# Nanobody replacements at a mixed acidic and aromatic site on a HEAT repeat protein

The site on this HEAT repeat domain-containing protein posed a mixed chemical problem: its helices and loops placed aromatic and aliphatic side chains, which tend to seek burial, beside carboxylates, which are costly to strip of water. The binder was a 114-residue nanobody. All structures and binding effects described here were predicted computationally, and none is an experimental finding.

Target sequence: MNKTDSMAFLRAQQPLPDDDQLSQDLIDAYDVARRLFVADPDRAALSLFLRSFGTGDGWGVYPLVEDVFHACDRSDTVAAIREALEDPTLPDGSRYWVTQLAAAFPDSTLREGLARSLRSAHPDVREAAEMALEMLDRHATR

Starting binder: QVQLVETGGGLVQPGGSLRLSCTASGFTLSDENVTWYRQAPGKQRELVAVILASGDITNYTDSVRGRFTISRDNTKNMVYLQMNSLKPEDTAVYYCNVFLLFSWGQGTQVTVSS

Numbering is sequential along each chain rather than by an antibody scheme. Each design was built from and compared with the reference, the best design up to that point.

## CDR3 and nearby CDR1

The first design was F99V+L101V+F102L. Binder F99 had lain against target G56, D57, Y96 and W97, and F102 against target P63, E66, W97 and Q100, while L101 had no lasting contact. The variant was predicted to be much the weaker binder. It could not be placed reliably, perhaps because two contacting rings were removed at once.

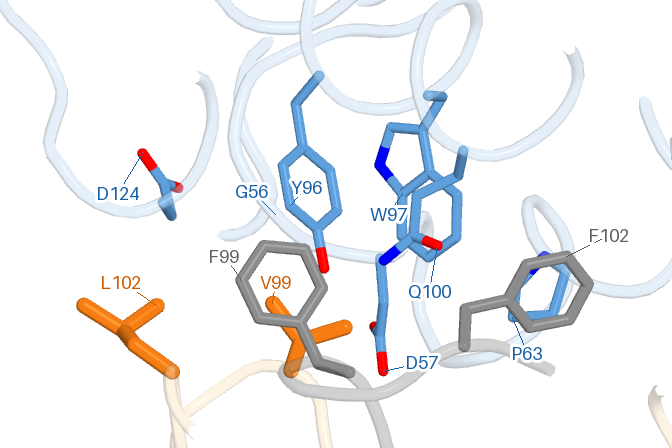
F99V and F102L near target Y96, W97 and P63, with old side chains gray, new ones orange and target residues blue. Throughout, dashed lines are the polar contacts of just the one model drawn; the text goes by what most predictions agree on, which may be fewer bonds.

F99Y+L100W added a hydroxyl to the F99 ring and enlarged a leucine that grazed target Y96 and D124. The short version was likely worse binding. Binder Y99 shifted its backbone hydrogen bond from target Y96 to Q100, W100 made only slight contact, and F102 lost target P63 and W97. The added bulk may have displaced the loop.

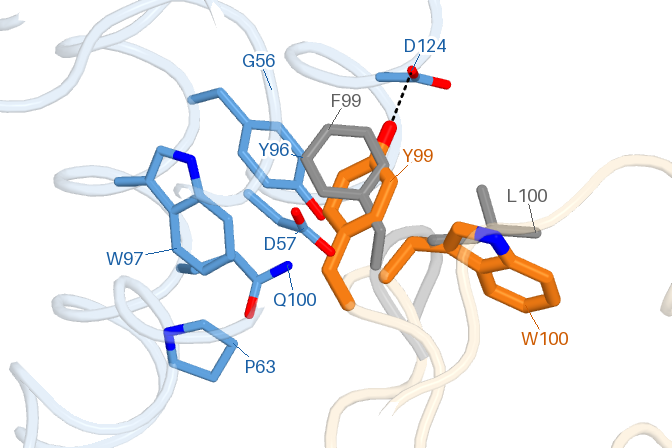
F99Y and L100W near target Y96, W97 and Q100.

T35V+F99N+L101A changed F99 and L101 along with a CDR1 threonine that brushed target G60. It was expected to lower affinity sharply. No dependable complex emerged, and the cause could not be isolated.

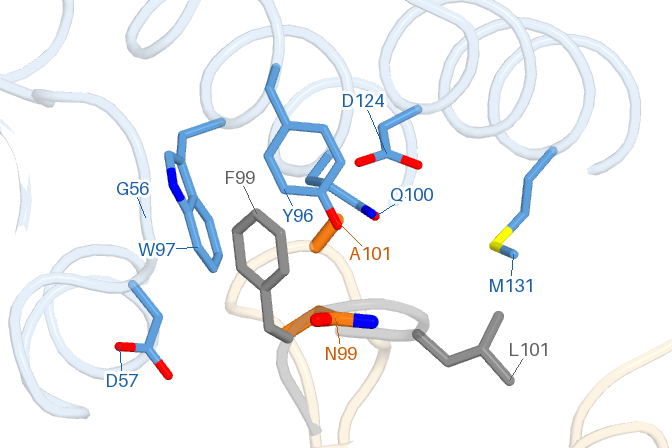
F99N and L101A overlaid on the reference pose, near target Y96 and W97.

## CDR2

L52S+D56G+I57R replaced three residues that had no persistent target contact. The variant was modelled as much the stronger binder and became the reference. Binder S52 and R57 both met target W59, and R57 hydrogen-bonded to target Q24 and the L22 backbone. Binder G56 made no contact, but N59 now reached target Q24. Engaging this additional patch probably explained the gain, though no replacement could be credited alone.

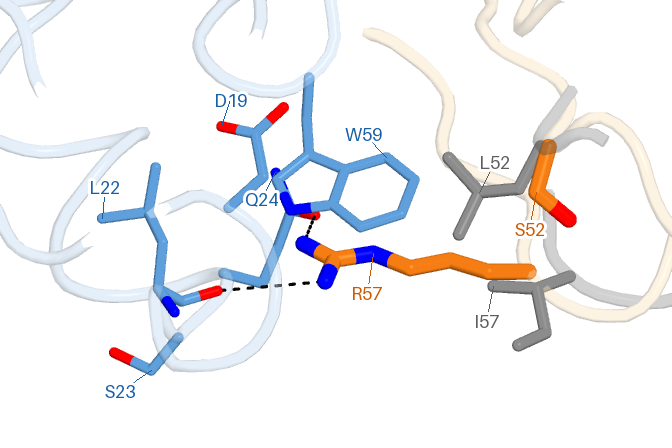
I57R and L52S near target L22, Q24 and W59, with the old binder overlaid on the new pose.

S52N+R57Y altered both new partners of target W59. In short, much worse binding was likely. Binder N52 lost contact, Y57 only skimmed target Q24 and W59, and N59 left Q24, suggesting that CDR2 had largely disengaged.

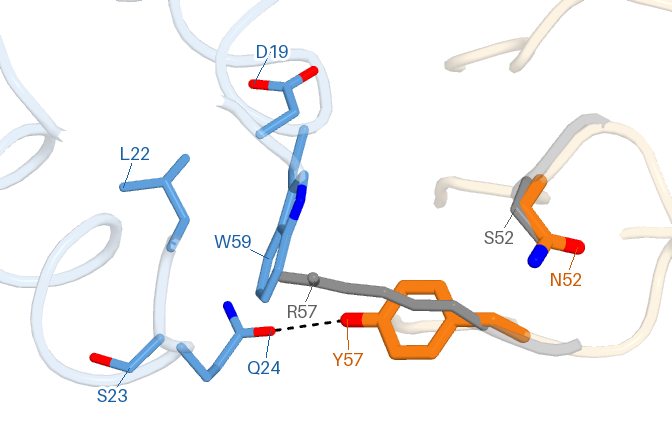
R57Y and S52N near target Q24 and W59.

## CDR3 positions 99 and 100 and CDR2 position 57

F99K+L100R replaced the ring beside target Y96 and W97 and the leucine that grazed Y96. The pair was expected to raise affinity and was carried forward. Binder K99 kept contact with target G56, Y96 and W97, including the backbone hydrogen bond to Y96, and added a salt bridge to D124. Binder R100 paired with target E127. Lysine's hydrocarbon stem apparently stood in for the ring while its charged tip reached the acid.

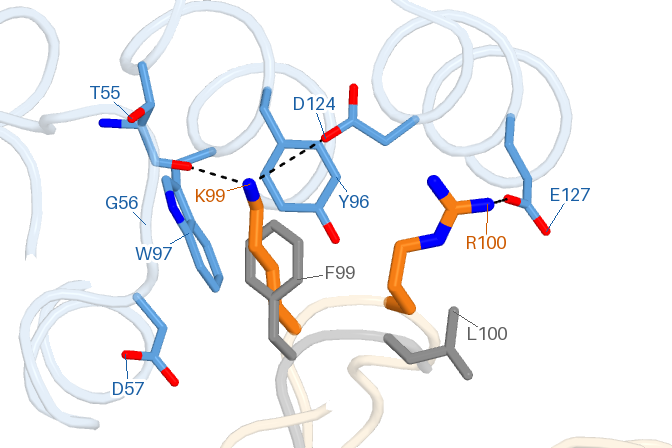
F99K and L100R near target Y96, W97, D124 and E127.

R57W changed an arginine that, in this reference, contacted only target W59. The variant was predicted to be neither stronger nor weaker and was not retained. The tryptophan also rested on W59, and binder N59 hydrogen-bonded to target Q24, so positive charge at position 57 seemed dispensable.

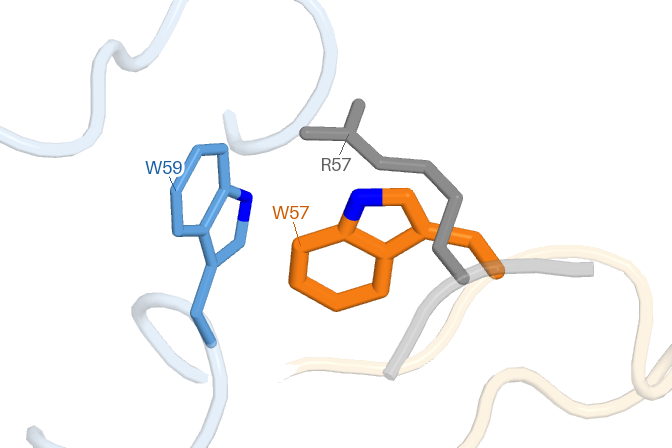
R57W beside target W59.

R57D+R100G removed the arginines facing target W59 and E127. Worse binding was the likely result. Binder D57 made no lasting contact, and G100 took over the backbone hydrogen bond to target Y96 from K99. New contacts from binder F102 to target A128 and M131 apparently did not offset losing the W59 contact and the salt bridge.

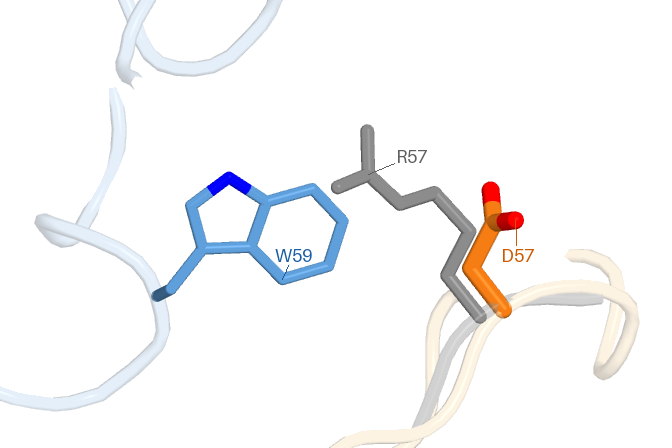
R57D beside target W59.

K99F+R100H replaced the residues paired with target D124 and E127. It was expected to lower affinity. Binder F99 recovered its original contacts, but H100 only brushed target Y96 and D124. Both salt bridges were gone, supporting a role for charge here.

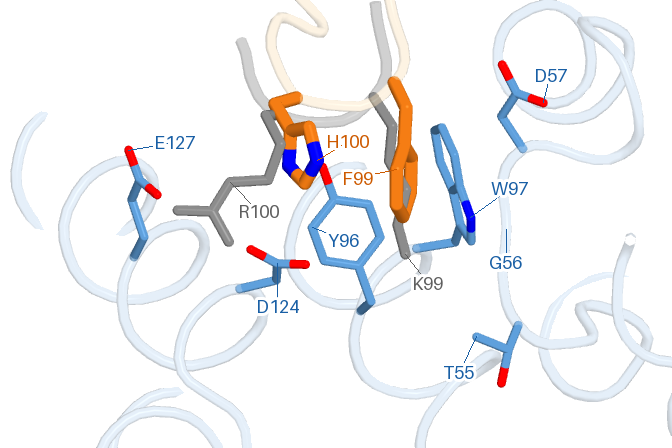
K99F and R100H near target Y96, D124 and E127.

## The target's central loop and adjoining helices

In N33S+T35V+N59T, the outgoing binder residues had respectively grazed target D19 and D57, rested against G60 and contacted Q24. The variant was modelled as the weaker binder. Binder S33 and V35 made only marginal contacts, and T59 made none, so several small losses may have accumulated.

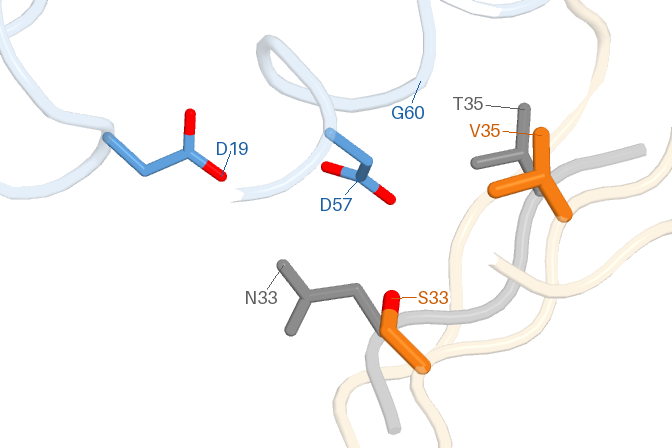
T35V and N33S near target D19, D57 and G60.

F102V shrank a side chain lying against target P63 and W97. The prediction, in brief, was better binding, and the design became the reference. Valine kept both partners, so the contacts did not explain the gain; a compact side chain may simply have fitted more easily.

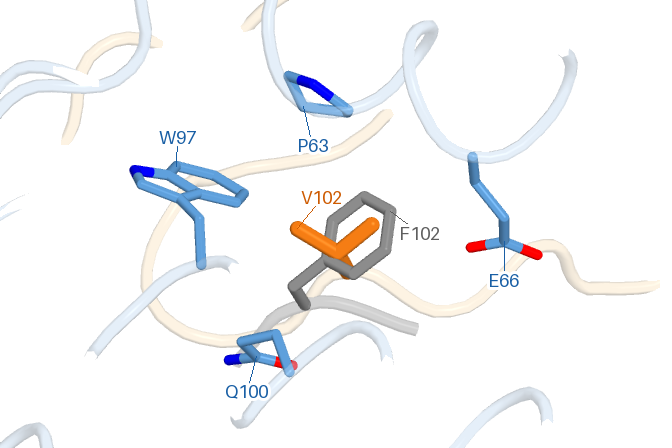
F102V near target P63 and W97.

N33Y+N59S+K99Y came next. Binder N33 now hydrogen-bonded to target D57 and touched W59, N59 contacted target Q24, and K99 had added a hydrogen bond to the target T55 backbone. The combination was expected to lower affinity greatly. Its placement was uncertain, but tyrosine could not have preserved the salt bridge to target D124.

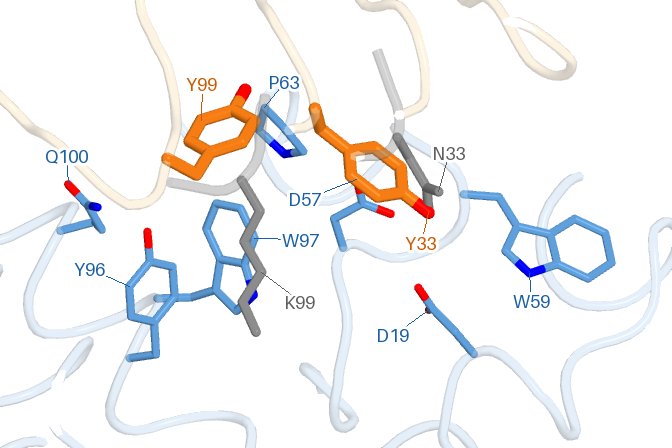
K99Y and N33Y near target D57, W59, Y96 and W97.

T35D replaced the threonine against target G60. The variant was predicted to be much the weaker binder. The new carboxylate sat close to target D57, while binder R57 lost its hydrogen bond to target Q24 and V102 lost P63 and W97. Charge repulsion probably unsettled the wider interface.

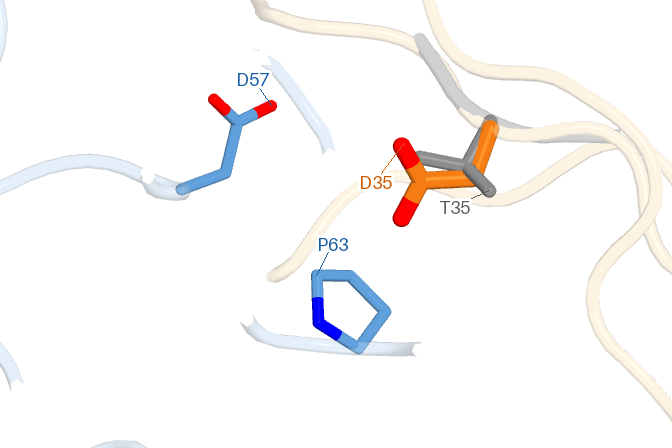
T35D near target D57 and P63, with the old binder overlaid on the new pose.

N33T+R100D+V102A altered the respective partners of target D57 and W59, of E127, and of P63 and W97. The short version was likely far worse binding. No reliable arrangement was found; an acid facing target E127 was one plausible cause among the three.

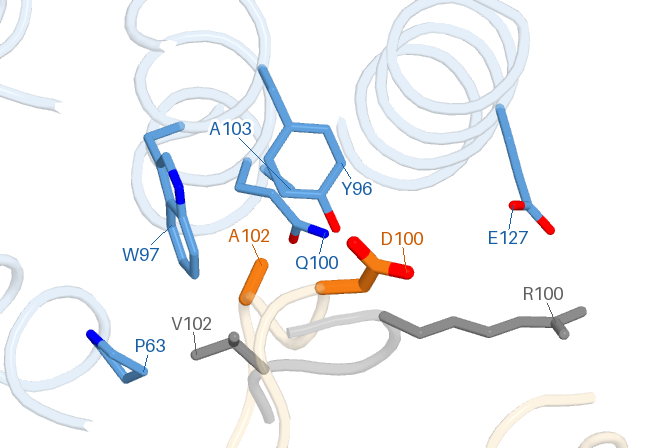
R100D and V102A overlaid on the reference pose, near target P63, W97 and E127.

N33Q+R100S lengthened the amide bonded to target D57 and removed the arginine paired with E127. It was expected to lower affinity markedly. Binder Q33 kept the asparagine's contacts, whereas S100 formed no salt bridge and V102 lost target P63 and W97. This pointed to position 100 without isolating it.

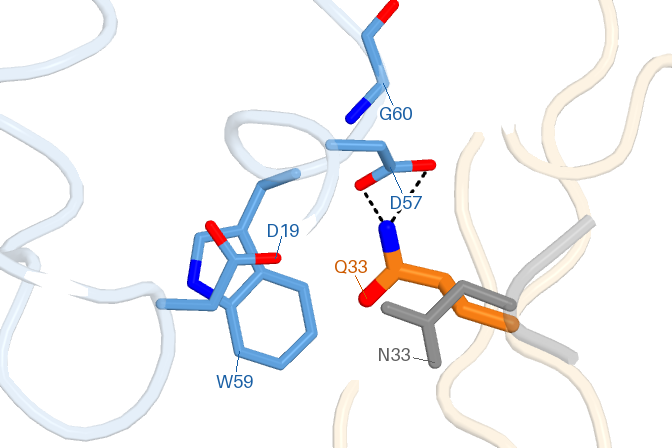
N33Q near target D57 and W59.

V50M extended a CDR2 side chain that lightly touched target W59. The variant was predicted to bind about as well as the reference and was not kept. Methionine met W59 more fully, but the extra contact brought no evident benefit.

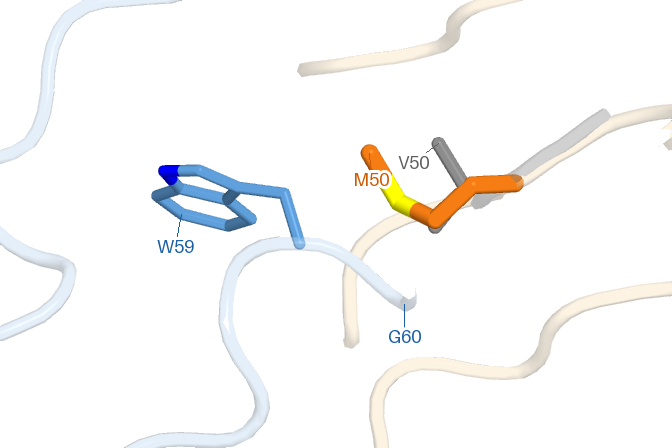
V50M near target W59 and G60.

## The complete interface

The best design carried L52S+D56G+I57R+F99K+L100R+F102V. It was predicted to bind far better than the starting nanobody, with a confidently modelled interface.

Final binder: QVQLVETGGGLVQPGGSLRLSCTASGFTLSDENVTWYRQAPGKQRELVAVISASGGRTNYTDSVRGRFTISRDNTKNMVYLQMNSLKPEDTAVYYCNVKRLVSWGQGTQVTVSS

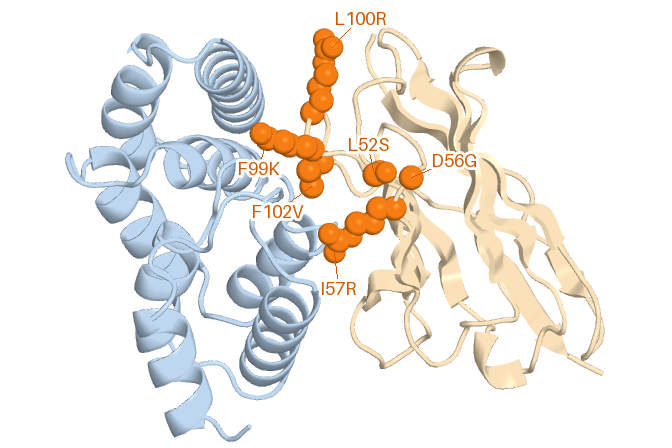
The final complex, with the target pale blue, the binder pale orange and side chains that differ from the start as orange spheres.

The predictions favored keeping a framework core that was never varied. Binder Y37, L47 and W104 covered target G60, P63 and L64, Q44 hydrogen-bonded to the target R35 backbone, and R45 paired with target D67.

In CDR3, they favored long cationic side chains at binder positions 99 and 100, reaching target D124 and E127, and a compact valine at 102 against target P63 and W97. In CDR2, they favored serine at 52 with arginine or tryptophan at 57 against target W59, and asparagine at 59 beside target Q24. Neutral polar N33 and T35 suited the target loop around D57 and G60, while binder position 50 accepted valine or methionine.

The clearest feature to avoid was an acid at binder position 35, near target D57. Designs that gave up R100, or put tyrosine or aspartate at binder position 57, were also predicted to bind worse, although each carried other replacements.